Client: My target is a metallopeptidase family protein from Actinomycetes: MVEMSRDRFEELVSEALDLVPPELATAMQNVVVLVEDRHESDPDLLGLYEGIALTERGTYYAGVLPDRIFIFREPILAICGDEDEVVDEVVTTVVQLVPSYTTLADVA
My starting design is an 80-residue minibinder: MNEIQQIFSDFVSDLREVFANNPREEMPEGAEEKYEKHKKKLLEVFEKHGDISEDKKELFLEIMRFLFEFMYRRALRKLQ

Predicted complex (target, then binder):
């Protein structure tokens, strides 16, 4: 388990996104990556593609919301021993969620 | 396309297990079999959904390759 502020975690998320290969980064141009402390219903969840994890309050329920990937700070920090592992885990979590978001099909 | 999401989720889960429990510096036994297994599932989905563009198919295969190589490299760094 590693401890860090939300600001530091967001810096590491930004660093992780820079490690994503250019071809994958292009596919993510229409995706917003957001940081939250944890998912309300599943505190062990590391990341989530928008439209699956919306709460009953529906803060982003409107049908015009951008596609989003949520990265959850608490569970990621819980399974990582240092900042390098945090960066690696964020890369893995973000990249595996890219296929869930089919941005190329939505361009038309 | 829940099938594709499930394939990638299962793939990463399998890789976490294979790479986490193998302190060897060589490619862990079974890792390439996991890669081939999930790749075949992905290709089957491509056949079922003939409306997936070639660019998107190439992207998904590249993601799978990237995840495999990245997670292997991460495991090697822990062995030092």
């Amino acid at each position: 388990m590693v401890e860090m502020s939300r600001d530091r975690f967001e810096e590491l998320v930004s660093e992780a996104l820079d490690l994503v290969p250019p071809e994958l980064a292009t596919a993510m141009q229409n995706v917003v990556v957001l940081v939250e402390d944890r998912h309300e219903s599943d505190p062990d969840l590391l990341g989530l593609y928008e439209g699956i994890a919306l709460t009953e309050r529906g803060t982003y329920y409107a049908g015009v919301l951008p596609d989003r990937i949520f990265i959850f700070r608490e569970p990621i920090l819980a399974i990582c021993g240092d900042e390098d592992e945090v960066v690696d885990e964020v890369v893995t979590t973000v990249v595996q969620l890219v296929p869930s978001y089919t941005t190329l099909a939505d361009v038309a | 396309m829940n099938e594709i999401q499930q394939i990638f989720s299962d793939f990463v889960s399998d890789l976490r297990e294979v790479f986490a429990n193998n302190p060897r510096e060589e490619m862990p036994e079974g890792a390439e079999e996991k890669y081939e297994k999930h790749k075949k599932k992905l290709l089957e989905v491509f056949e079922k959904h003939g409306d997936i563009s070639e660019d998107k198919k190439e992207l998904f295969l590249e993601i799978m390759r990237f995840l495999f190589e990245f997670m292997y490299r991460r495991a090697l760094r822990k062995l030092q």
Where do they meet?

Consultant: Binder helices 1 and 3 cover a largely hydrophobic patch that includes target P21, L24, V91, V95, V98 and P99, bordered by acidic E23, E85, D88 and E89. Every structure and outcome here is predicted, not measured. We compare each mutant with the reference, the best design so far.

Client: Claim: the K56S, I63A mutant binds better than the starting design. Agree or disagree?

Consultant: Disagree; it is predicted to be about equal, so the reference stays. Both changes shorten helix 3 side chains. S56 only grazes target T102, where lysine lay against T102 and A105. A63 keeps target L24 and V98 but gives up V95 and P99. Meanwhile binder I4 reaches P99 and binder Q5 hydrogen-bonds to the Q96 backbone, perhaps compensating.

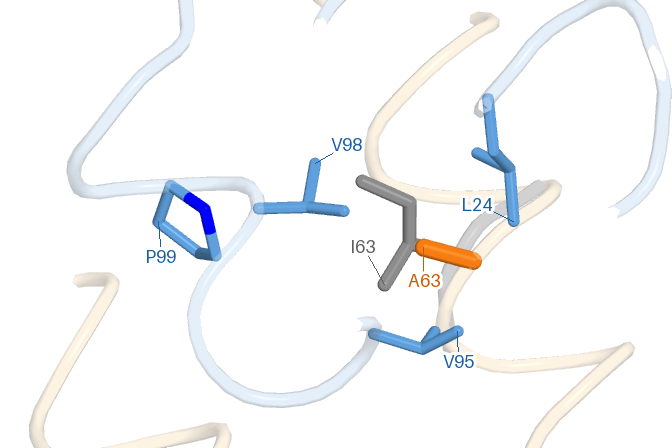
I63A near target L24, V95, V98 and P99, with the old side chain gray, the new one orange and target residues blue. In every panel, a dashed line is a polar contact in that particular model; the text follows the consensus of the predictions, so the two can differ.

Client: I'm deciding whether to order F8K, R16D. Does it bind better or worse?

Consultant: Worse, by prediction. In helix 1, K8 trades the ring's contact with target P99 for hydrogen bonds to Q96 and S100. D16 loses the salt bridge to target E89. Giving up nonpolar contact and putting an acid near an acidic edge could both hurt.

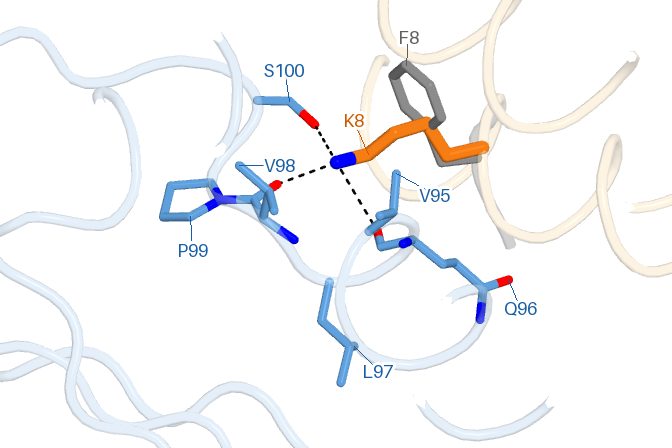
F8K beside target Q96, P99 and S100.

Client: Is L59F, L67Y worth synthesizing for tighter binding?

Consultant: Probably not; predicted binding looks unchanged. In helix 3, F59 extends beyond target A27 to E23, L24, V98 and T102, while Y67 hydrogen-bonds to T92 but leaves Q96. Binder I63 loses V95, V98 and P99, so the larger rings seem mainly to redistribute contact.

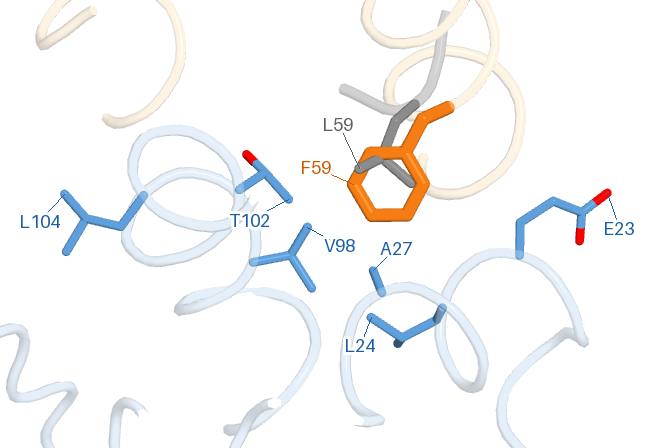
L59F among target E23, L24, A27, V98 and T102.

Client: Where does R16K, I63A land relative to the reference?

Consultant: Above it in predicted binding, and both changes carry forward. K16 preserves the salt bridge to target E89. A63 again keeps only L24 and V98, while binder I4 and Q5 engage the target's Q96 to P99 stretch, as though the small side chain lets helix 1 settle in. But I63A alongside K56S gives a tie, so the credit belongs to this pair.

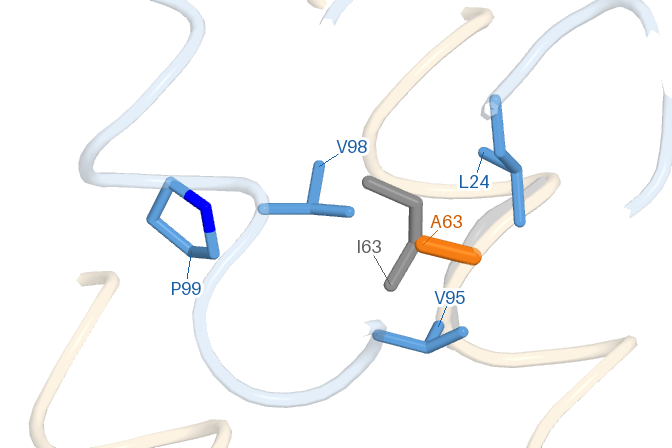
I63A facing target L24, V95, V98 and P99.

Client: Claim: L67F, M71P improves on this new reference. Agree?

Consultant: Disagree; predicted binding is far worse. F67 touches target T92 and V95 just as leucine does, and P71 loses only a glancing contact with T92. Yet the binder repositions, and its Q5 loses hydrogen bonds to target Q96 and S100. Proline cannot donate a backbone hydrogen bond, so distortion of helix 3 is a plausible cause.

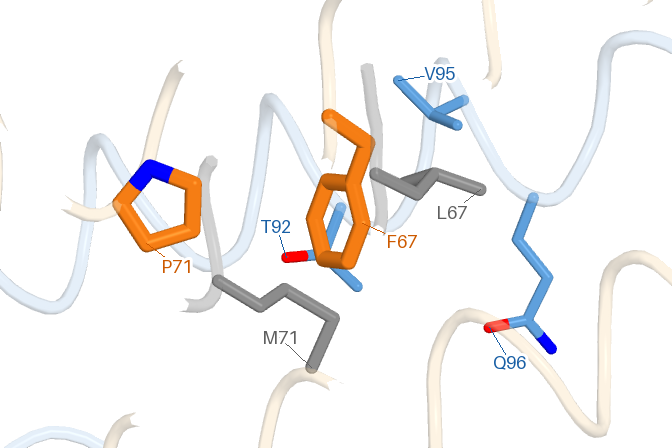
L67F and M71P near target T92, V95 and Q96.

Client: If I order Q5K, F8D, F66L, should I expect better or worse binding?

Consultant: Worse; predicted binding drops. K5 abandons glutamine's hydrogen bonds, and D8 stays with target Q96 but loses P99. In helix 3, L66 keeps target P21 and L24 and adds E23, but no longer reaches V91 or V95. The binder shifts, probably because both helices lose footholds.

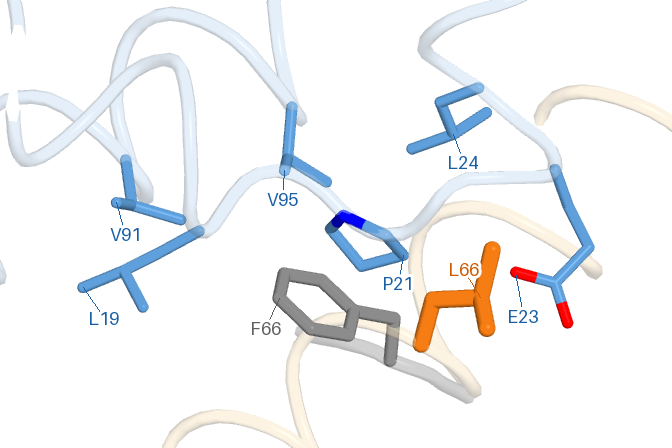
F66L near target P21, E23, L24, V91 and V95.

Client: Is the F60H, F70L, K78R mutant worth making?

Consultant: Likely yes; it is predicted to bind better and becomes the reference, with all three helix 3 changes. H60 keeps target P99, gives up V98 and hydrogen-bonds to T102; binder F8 picks up V98. L70 touches target V91 and T92 instead of D88 and V91. R78 loses lysine's salt bridge to E85. A polar partner for threonine and less hydrophobic bulk against aspartate may help, though neither is isolated.

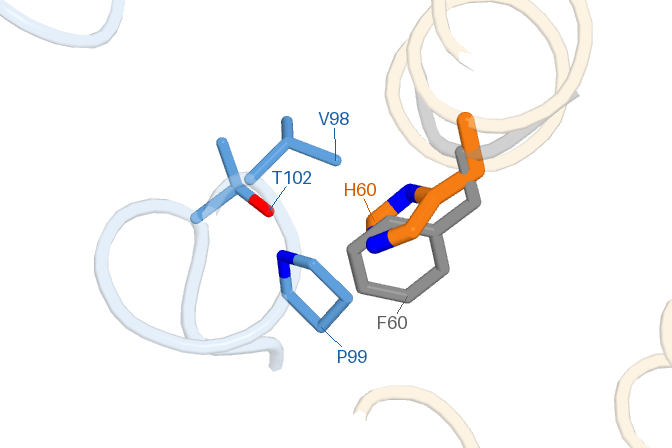
F60H beside target V98, P99 and T102.

Client: Where does K56S, L70Y land?

Consultant: Below the reference, as modelled. S56 turns a faint contact into a hydrogen bond with the target T102 backbone. Y70 hydrogen-bonds to target D88 and keeps V91, but loses T92, as does binder V12. The ring may fit this spot less well than leucine.

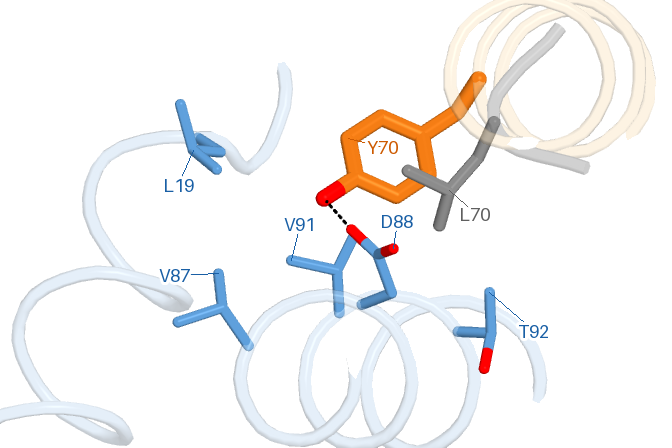
L70Y near target D88, V91 and T92.

Client: Claim: L59I, L70Y beats the reference. Agree or disagree?

Consultant: Disagree; it is expected to bind worse. Leucine 59 rests against target E23, L24 and T102, whereas isoleucine, branching nearer the backbone, only brushes the surface. Y70 bonds to D88 and this time keeps T92, but binder V12 again loses T92 and F8 loses V98. Either change could loosen the fit.

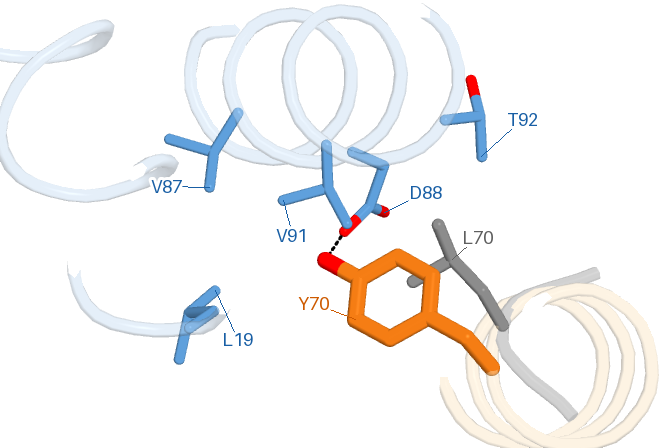
L70Y with target L19, D88, V91 and T92.

Client: I'm considering ordering M27Q, E62L, L70Y. Better or worse?

Consultant: Worse, the predictions say. Binder position 27 is in a loop and stays off the target either way. In helix 3, E62L removes a negative charge near target E23 and adds contact with P21, E23 and L24, which looks favorable. Y70 again gains D88 and loses T92, and binder R74 switches its salt bridge from E85 to D88. The tyrosine is the recurring suspect.

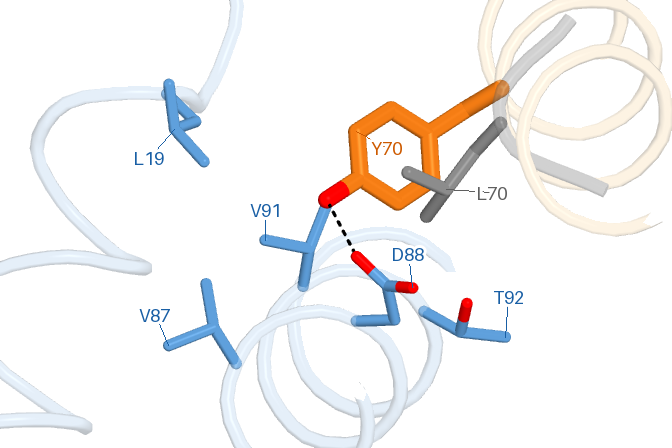
L70Y alongside target V87, D88, V91 and T92.

Client: Is D51Q, L70Y worth synthesizing?

Consultant: No, it is predicted to bind worse. Binder loop position 51 goes from no contact to just grazing target A108. Y70 bonds to D88 and keeps V91 and T92, while binder V12 loses T92. With its companion so peripheral, tyrosine is the likelier culprit, despite its hydrogen bond.

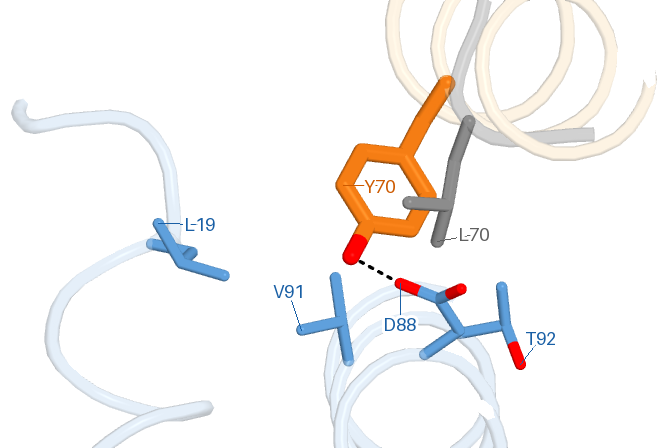
L70Y next to target L19, D88, V91 and T92.

Client: How does E62L, L70F, R77K compare with the reference?

Consultant: It falls below in the predictions. L62 again covers target P21, E23 and L24. F70 returns to D88 and V91, leaving T92. Near the end of helix 3, K77 loses arginine's salt bridge to D88, though binder R74 forms one. This fits a preference for leucine over rings at 70, without proving it.

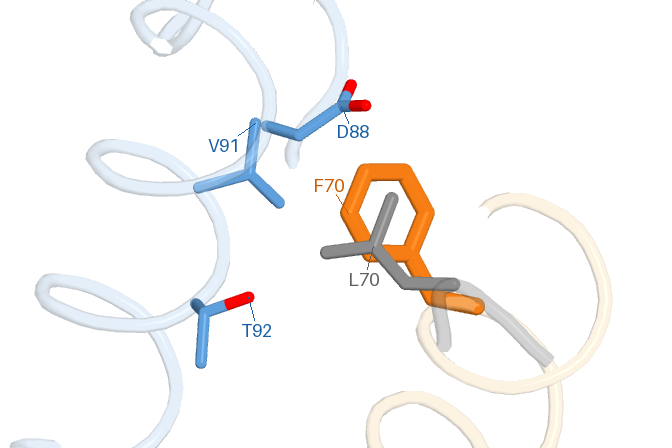
L70F against target D88, V91 and T92.

Client: Claim: F66G, L70M is the better binder. Agree?

Consultant: Disagree; modelled binding is far worse. F66 spans target P21, V91 and V95, while glycine hardly reaches P21. M70 keeps V91 but trades T92 for L19. The binder moves, and its I4 and Q5 lose contacts. Glycine likely leaves a hydrophobic gap and also weakens the helix.

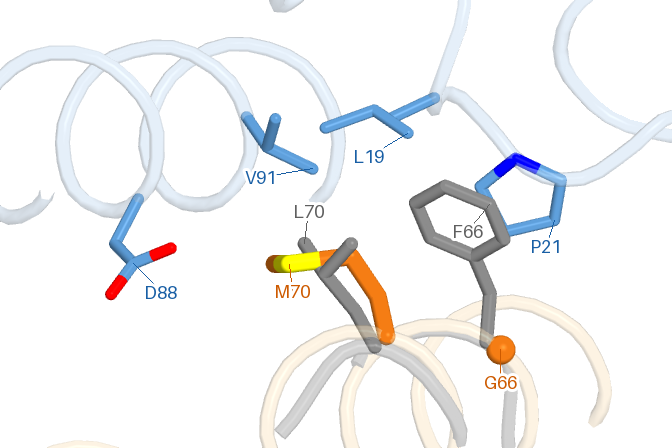
L70M and F66G near target L19, P21, D88 and V91, with the old binder laid onto the new pose.

Client: Before I order Q5I, L59Q, R77K, does it bind better or worse?

Consultant: Far worse, by prediction. I5 touches target P99, but its side chain cannot make glutamine's hydrogen bonds to Q96 and S100. Q59 exchanges leucine's packing for a hydrogen bond to the target E23 backbone, and K77 lets go of D88. Positions 5 and 59 each seem to get the opposite of the chemistry that suits them.

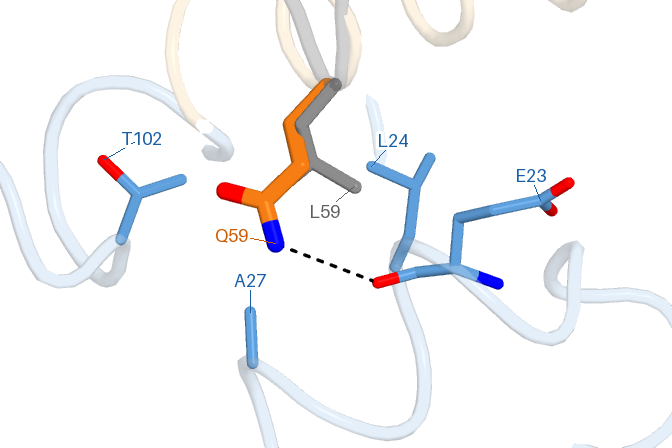
L59Q near target E23, L24, A27 and T102.

Client: Would F66V, L70Y be worth making for tighter binding?

Consultant: No, it is expected to bind far worse. V66 keeps target P21 and V95 but misses V91. Y70 lies against D88, V91 and T92 without its hydrogen bond, and binder Q5 loses Q96 and L97. The drop exceeds that of the other L70Y mutants, suggesting that 66 needs its large ring.

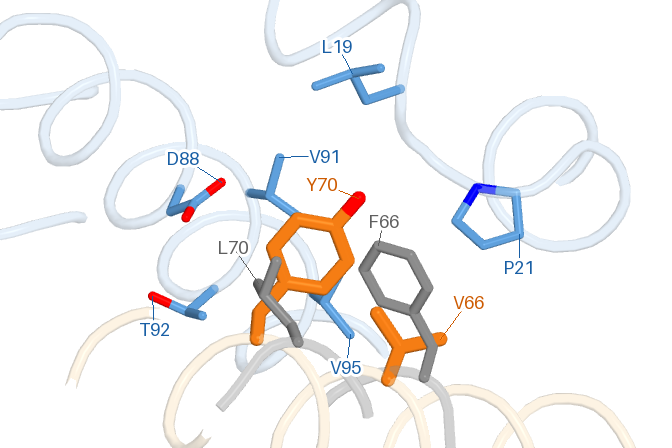
F66V and L70Y near target P21, D88, V91, T92 and V95.

Client: Where does K56S, R77K land?

Consultant: On par in predicted binding, so the reference stands. Position 56 only skims target T102 with either side chain, and K77 reduces the D88 salt bridge to a light touch. Both positions seem tolerant, which suggests that the earlier drops involving these changes come mainly from their companions.

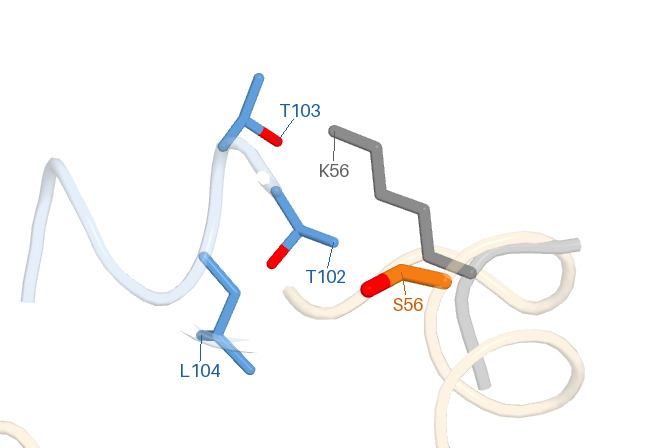
K56S beside target T102, T103 and L104.

Client: Claim: K56L, L59Q, L67A binds better than the reference. Agree or disagree?

Consultant: Disagree; it is predicted to be far worse. L56 gains target L104, but Q59 only brushes E23, L24, A27 and T102. A67 scarcely reaches V95, where leucine covers T92, V95 and Q96. Binder Q5 and F8 lose contacts too. A gain at the edge apparently cannot replace these leucines.

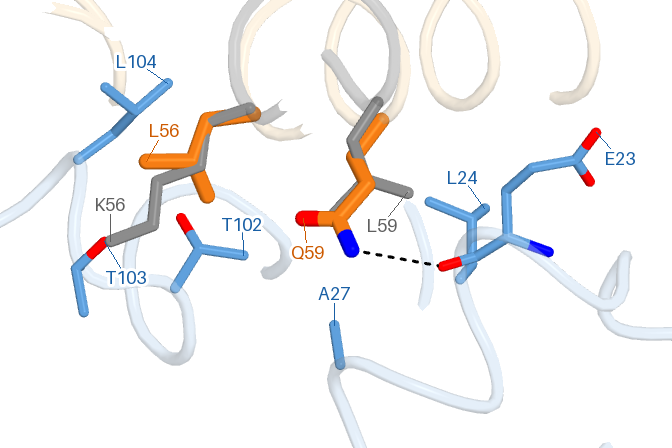
L59Q and K56L near target E23, L24, T102 and L104.

Client: Which design is best overall?

Consultant: The one carrying R16K, F60H, I63A, F70L and K78R, which has a confidently modelled interface and is predicted to bind better than the start: MNEIQQIFSDFVSDLKEVFANNPREEMPEGAEEKYEKHKKKLLEVFEKHGDISEDKKELHLEAMRFLFELMYRRALRRLQ

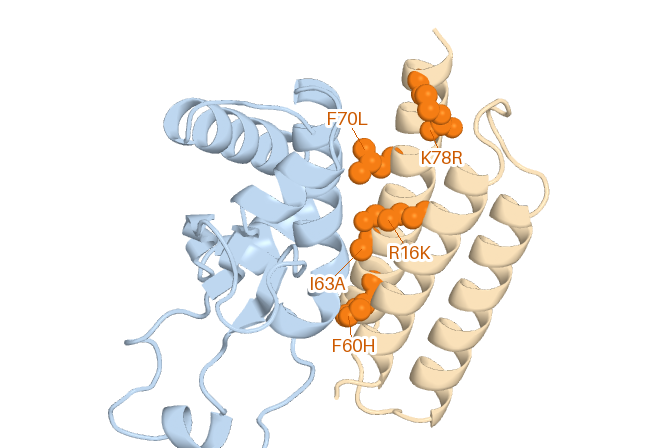
The whole final complex, with the target pale blue, the binder pale orange and side chains that differ from the start as orange spheres.

Client: What does this target want from a binder?

Consultant: The predictions favor a fitted hydrophobic face on helix 3: leucine at 59 against target L24, phenylalanine at 66 across P21, V91 and V95, leucine at 67 on T92 and V95, and leucine at 70 on V91 and T92. Alanine suffices at 63, and histidine at 60 offers target T102 a hydrogen bond. On helix 1, they favor glutamine at 5 for target Q96 and S100, phenylalanine at 8 for V98 and P99, and a positive charge at 16 for E89. Binder R74 and R77 face the acidic edge, though 77 tolerates lysine.

They argue against shrinking 66 or 67, glutamine at 59, rings at 70, charges at 8, an acid at 16, replacing Q5, and proline within helix 3. Since every mutant combines changes, these single-position preferences remain inferences.